# Reading mutations in a minibinder for a TusA family sulfurtransferase

The target is a bacterial sulfurtransferase of the TusA family: MKFVKDIKADDTLDLVCRMCPLHLLEPGEKLACMKEGQVLEVLTDYDGALEDIPSWCEKCGQEFIGIEEDEDCYKLYIRKKKGNGDGKESVSG

The starting minibinder has 89 residues: GEEERIRRNFENFLKYLEKYDEEEKIRRLRKGVIILVDFGYLDSRDALIFYEYIGERGLREAMIEVFEALVKILPEIREELERVFEKYQ

Predicted structure:
Amino acid sequence: MKFVKDIKADDTLDLVCRMCPLHLLEPGEKLACMKEGQVLEVLTDYDGALEDIPSWCEKCGQEFIGIEEDEDCYKLYIRKKKGNGDGKESVSG
Amino acid sequence: GEEERIRRNFENFLKYLEKYDEEEKIRRLRKGVIILVDFGYLDSRDALIFYEYIGERGLREAMIEVFEALVKILPEIREELERVFEKYQ
Repeated sequence: MKFVKDIKADDTLDLVCRMCPLHLLEPGEKLACMKEGQVLEVLTDYDGALEDIPSWCEKCGQEFIGIEEDEDCYKLYIRKKKGNGDGKESVSG
Repeated sequence: GEEERIRRNFENFLKYLEKYDEEEKIRRLRKGVIILVDFGYLDSRDALIFYEYIGERGLREAMIEVFEALVKILPEIREELERVFEKYQ
């Protein structure tokens, strides 16, 4: 688990009170609308997201930057990647 | 507790889907099911039980698979989830 600080995000997605599968569906939709290199900040209070989101990023070919802890939630940072040749693409309608 | 969180998440999922037309709801629900299978939340045996119970439309079929995943986490709320599913049909 990689902890970070002072990451600048291009957009923020609030997933508080979201569990499976929403904690992966909504980031996927958001990232599909973003440009390569942009950073998405995901807010979550679901401990499962700490394992699922990094795993999902690896499967989809997105870059998982790291986690910042807050008092009652976590901030997860994901960088949109272009053309990950071998990974599933996080595209949704 | 945990039961309340699962119920709330299911209601949030239905609200998430309500923003889209029927075809888009089905696509998004199917993607959710794939995620549930990939991450070990959904068992195909449980999906068959609900498919037999409801199974007339693509949206209903996909919702069955989501219900099965939630029931797998908390089997004691199966009847309550079924009532919620009927309410949003």

The site on the target runs from a loop, C17 to C20, into a helix that offers nonpolar P21, L22, L24 and L25 beside acidic E26 and E29. Another helical stretch contributes E51, D52, S55, W56 and K59. All structures and binding outcomes here are predictions from a modeled interface, not measurements. Each mutant is compared with the baseline, the best design so far.

## N12S and F39I

What happens with a smaller polar residue in binder helix 1 and a branched side chain replacing a ring in helix 2? The pair is predicted to diminish binding and is dropped. Neither this mutant nor the starting design can be placed reliably on the target, so contacts offer no explanation.

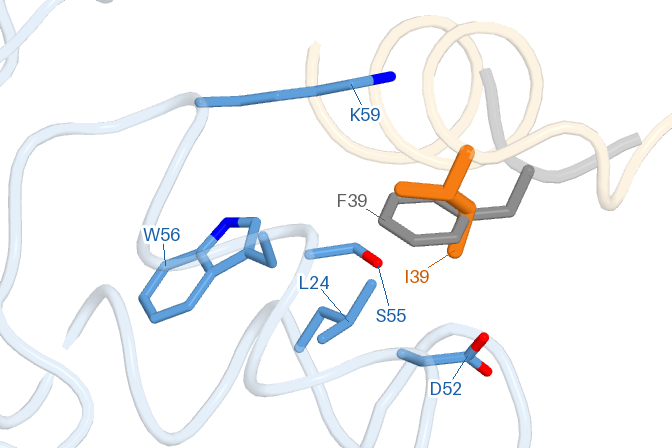
F39I is shown with target L24, D52 and W56, with the old side chain gray, the new one orange and target residues blue. Dashes in these pictures mark polar contacts in a single prediction; the text goes by what most predictions agree on, which may be fewer bonds.

## N12Q, E24V, L36Q and Y41D

How does the binder fare with two new glutamines, a valine in helix 2 and an aspartate in the following loop? These mutations are expected to reduce affinity. Again there is no dependable pose to interpret, and the starting design stays.

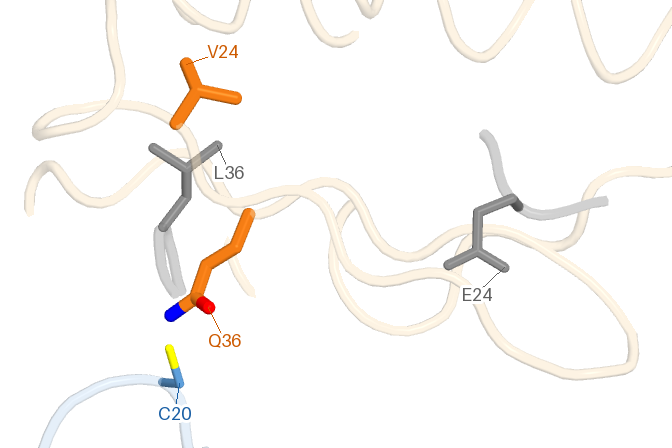
L36Q and E24V appear with target C20, the old binder overlaid on the new pose.

## K31E and D46S

What comes of reversing a charge in helix 2 and removing one in helix 3? The mutant is predicted to boost binding and becomes the baseline. A credible pose emerges, with binder E31 grazing target L25 and binder S46 making no lasting contact. So little contact does not explain the gain.

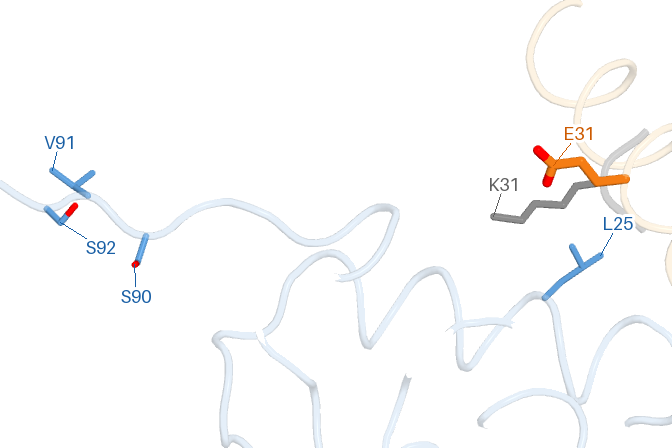
K31E is drawn with target L25, S90, V91 and S92.

## Y16F, F39L, Y41H and L42R

What if helix 1 loses a hydroxyl, helix 2 loses a ring, and the loop takes histidine and arginine? This set is expected to enhance affinity greatly, and all four mutations carry forward.

The binder shifts. Its F16 keeps target L22 and E26 and adds L25 and E29, plausibly a good setting for a nonpolar ring. Binder L39 keeps target L24 and D52, trading S55 and W56 for C20. Binder H41 gives up the tyrosine's hydrogen bonds to target Y46 and D52, while position 42 stays unengaged. Elsewhere, binder N9 gains a hydrogen bond to the target M19 backbone, and binder R28 loses its salt bridge to target E29. No single mutation can claim the gain.

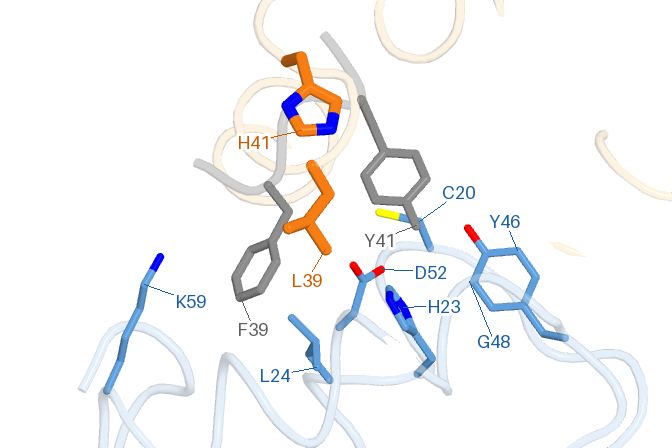
F39L and Y41H are shown with target C20, L24, Y46 and D52.

## F16Y and H41Y

What does restoring both tyrosines do? It is predicted to diminish binding sharply, so the baseline holds. Binder Y16 keeps the phenylalanine's neighbors and hydrogen-bonds to target E29, while binder Y41 meets target C20. Target E29 regains binder R28 but loses binder K19. The contacts hardly explain the drop, though new hydrogen bonds may not repay the cost of stripping water from polar groups.

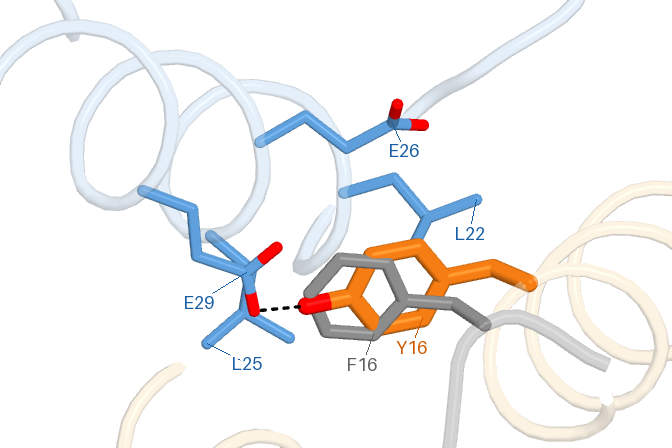
F16Y appears among target L22, L25, E26 and E29.

## N12F and L48S

How about a new ring in helix 1 and a serine in helix 3? Predicted affinity is essentially unchanged, and neither is kept. Binder F12 rests against target R18 as the asparagine does, and position 48 stays off the interface.

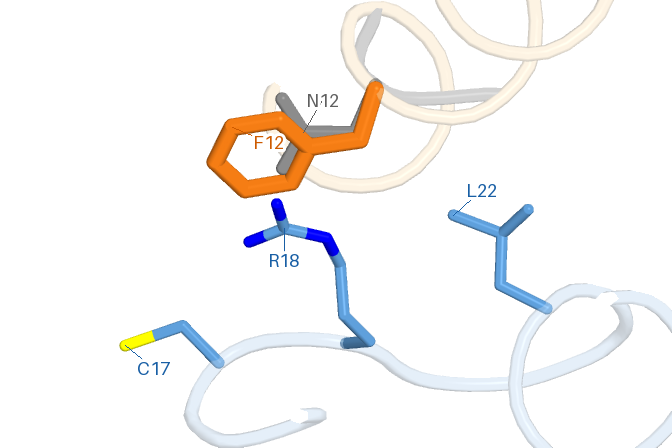
N12F is drawn with target C17, R18 and L22.

## E31N and L36F

What follows when helix 2 takes a shorter neutral residue and a bulkier nonpolar one? The pair is expected to reduce affinity substantially and is discarded. Binder position 31 loses target L25, binder F36 keeps target C20 but loses P21, and binder I35 parts from target L24. Thinner coverage of the nonpolar patch is a likely cause.

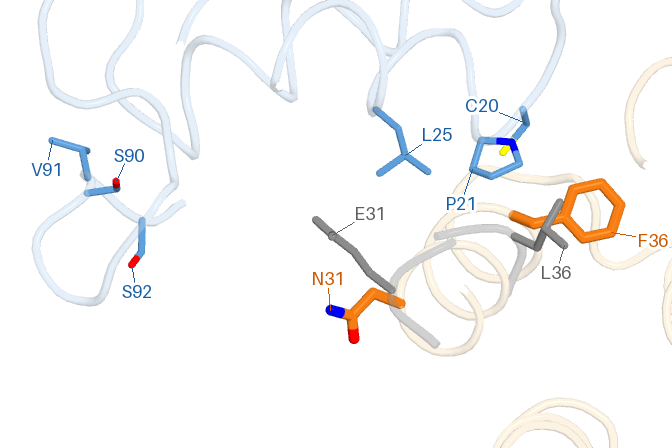
L36F and E31N are shown with target C20, P21 and L25.

## L36A and L39F

What if one helix 2 leucine shrinks while the other grows? This is predicted to diminish binding greatly, so both leucines stay. Binder F39 leaves target C20 and reaches S55, W56 and K59, but binder A36 loses target P21 and only brushes C20. The ring's reach apparently cannot make up for the lost packing.

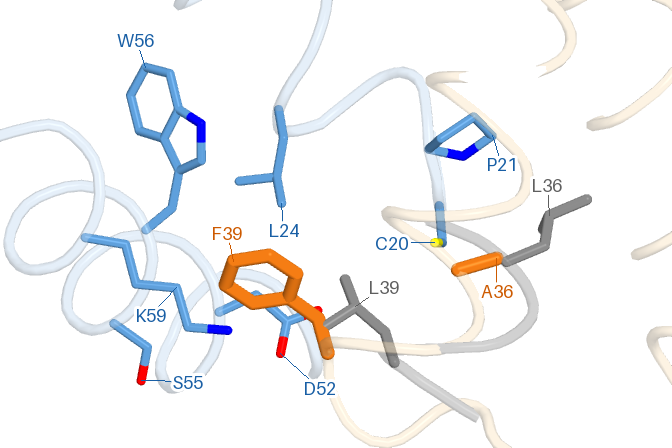
L39F and L36A appear with target C20, P21, L24, D52 and W56.

## N9I, Y20L, I35M and A69S

How do two polar-to-nonpolar swaps fare alongside a methionine in helix 2 and a serine in helix 4? They are expected to reduce affinity severely and are set aside. No reliable pose remains. In the baseline, binder N9 hydrogen-bonds to the backbone of target M19 and C20, and binder Y20 to target E29, which neither new side chain can do. Binder I35 also covers target P21, L24 and L25, so several losses may contribute.

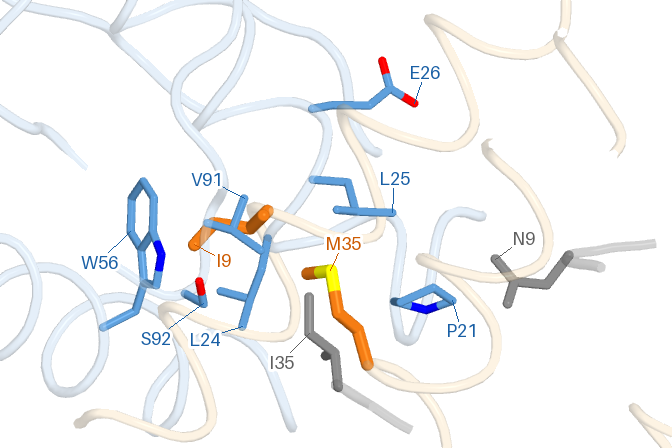
I35M and N9I are overlaid on the earlier pose with target P21, L24 and L25.

## F16Y, E31K, L48I and F50Y

What happens when two starting residues return with conservative changes in helix 3? The mutant is predicted to diminish binding and is not kept. In a shifted pose, binder Y16 hydrogen-bonds to target R18 and E26 but leaves L25, and binder K31 forms a salt bridge with target E29. The helix 3 positions stay unengaged. Binder N9 loses both bonds to the target backbone, which may outweigh the additions.

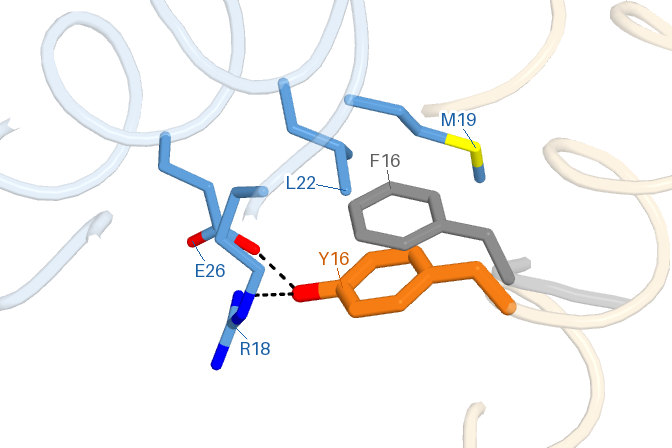
F16Y is shown with target R18, L22 and E26, the old binder overlaid on the new pose.

## N9F, E24Y, R28D and I35W

What do three new aromatics and a charge reversal do to helices 1 and 2? They are expected to reduce affinity markedly, leaving the baseline in place. The mutant has no trustworthy pose. Phenylalanine cannot supply binder N9's hydrogen bonds, and tryptophan may be too large for binder I35's place, but neither effect is isolated.

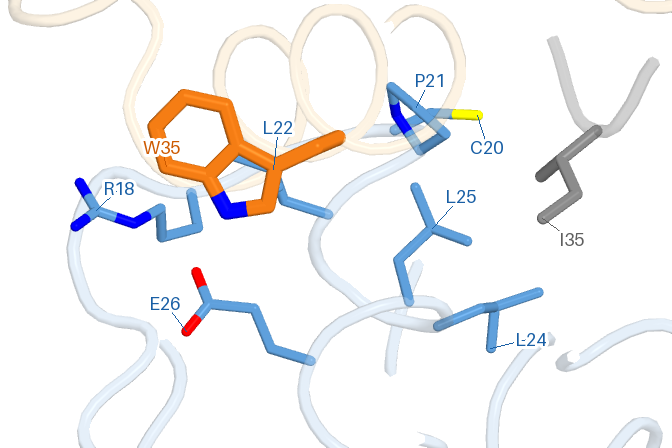
I35W is overlaid on the earlier pose with target P21, L24 and L25.

## L36M, L39Y and H41Y

What about methionine and tyrosine in helix 2, plus tyrosine in the loop? The trio is predicted to boost binding and becomes the baseline. Binder M36 holds target P21, while binder Y39 keeps target L24 and D52 and adds W56. Both leave target C20, and binder Y41 merely skims target E51. Flexible methionine may preserve the proline contact while the ring at 39 extends the packing.

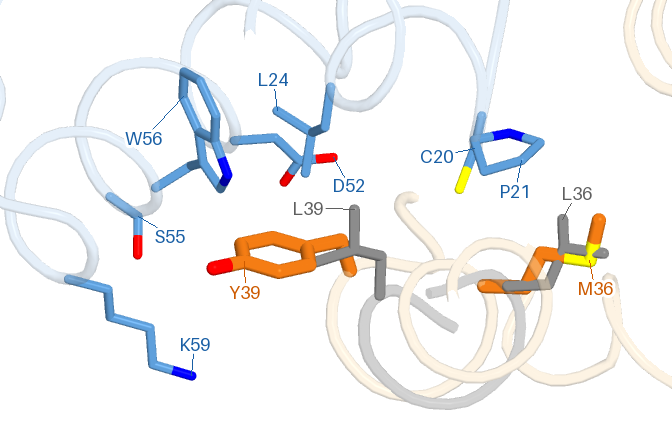
L39Y and L36M are drawn with target P21, L24, D52 and W56.

## N9V and Y39F

What if helix 1 gives up an amide and helix 2 a hydroxyl? The pair is expected to reduce affinity greatly and is dropped. As the pose moves, binder V9 lacks the bonds to the target M19 and C20 backbone, and binder F39 loses target W56. Either loss could matter.

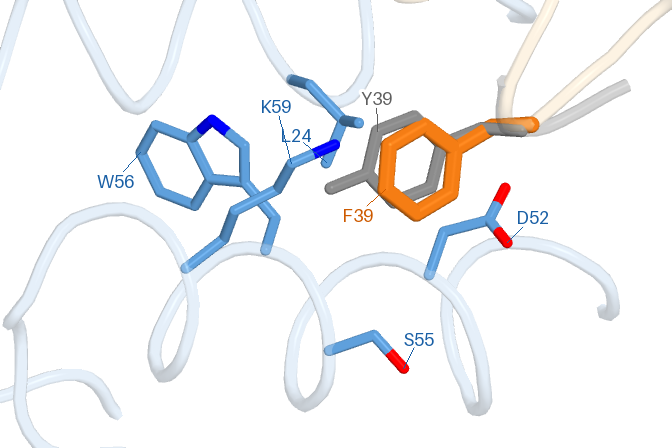
Y39F appears with target L24, D52 and W56.

## R5A, F13I and F16Y

How does helix 1 respond to two smaller side chains and an added hydroxyl? The mutant is predicted to diminish binding steeply, so the baseline stands. Binder A5 loses a faint contact with target M19, and binder I13 keeps target P21 and L22 but misses L25. Binder Y16 again hydrogen-bonds to target E29. Shorter reach at 13 is one plausible contributor.

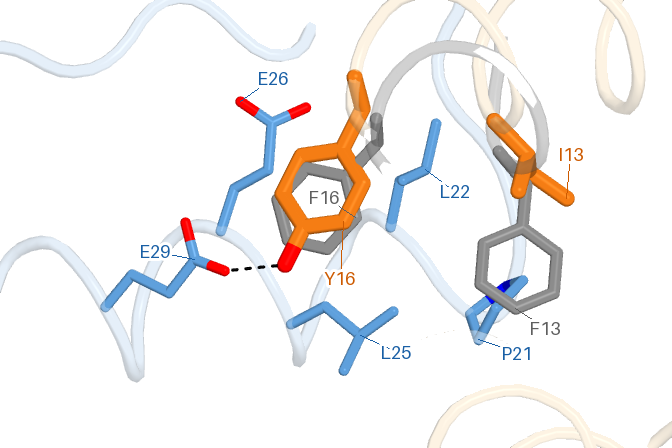
F16Y and F13I are shown with target P21, L22, L25 and E29.

## F10Y, F16Y, R28M and Y41H

What comes of two tyrosines in helix 1, a methionine in helix 2 and a histidine in the loop? Expected affinity stays about level, and the baseline is retained. Binder positions 10, 28 and 41 only graze the target before and after. Binder Y16 lies against target L22, L25 and E26 without engaging E29, so tyrosine seems tolerable here in some combinations.

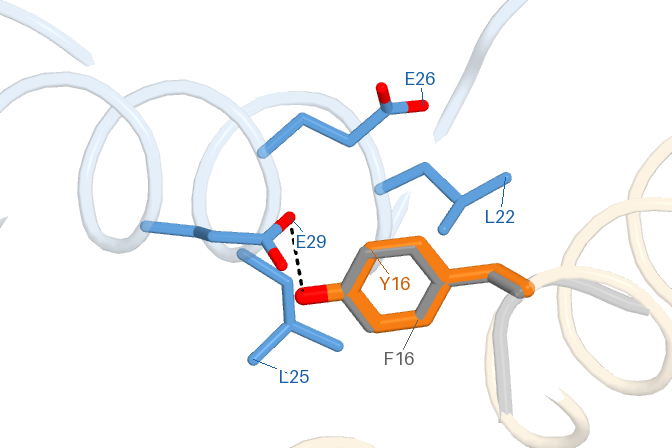
F16Y is drawn with target L22, L25, E26 and E29.

## F10W, F13P, R28H and Y39W

What happens with two tryptophans, a proline and a histidine across helices 1 and 2? They are predicted to diminish binding heavily and are rejected. The binder can no longer be placed with confidence. Proline removes binder F13's ring and probably disturbs the helix, while tryptophan at 39 may crowd the interface.

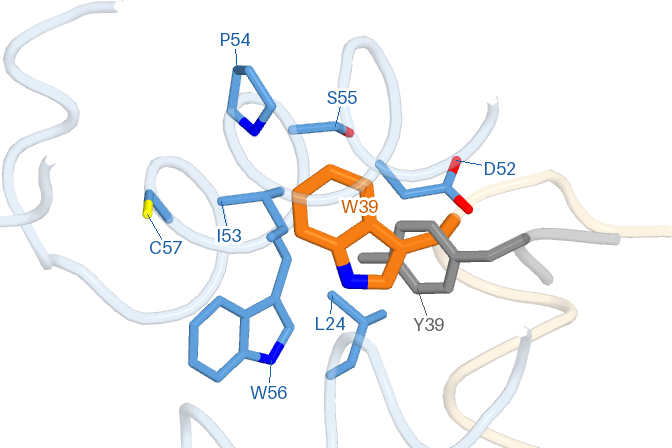
Y39W is overlaid on the earlier pose with target L24, D52 and W56.

## What the target asks of a binder

The best design carries Y16F, K31E, L36M, F39Y, L42R and D46S, which together are expected to enhance affinity greatly over the start: GEEERIRRNFENFLKFLEKYDEEEKIRRLREGVIIMVDYGYRDSRSALIFYEYIGERGLREAMIEVFEALVKILPEIREELERVFEKYQ

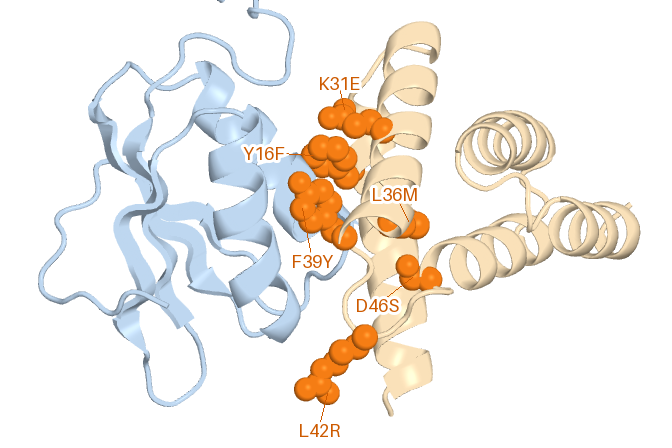
The final complex shows the target in pale blue and the binder in pale orange, with side chains changed from the start as orange spheres.

The predictions favor nonpolar coverage of target P21, L22, L24 and L25, supplied by binder F13, F16, I35 and M36, with binder E31 also resting on target L25. At binder position 39, they favor tyrosine against target L24, D52 and W56, at least alongside methionine at 36. Polar anchors flank this patch: binder N9 hydrogen-bonds to the backbone of target M19 and C20, while binder K19 and Y20 hold target E29 through a salt bridge and a hydrogen bond.

The predictions disfavor combinations that make binder position 9 nonpolar, shrink 13 or 36, replace I35, or put a ring at 36 or proline in helix 1. Phenylalanine looks safer than tyrosine at 16. Because every mutant changes several residues, each of these preferences remains an inference.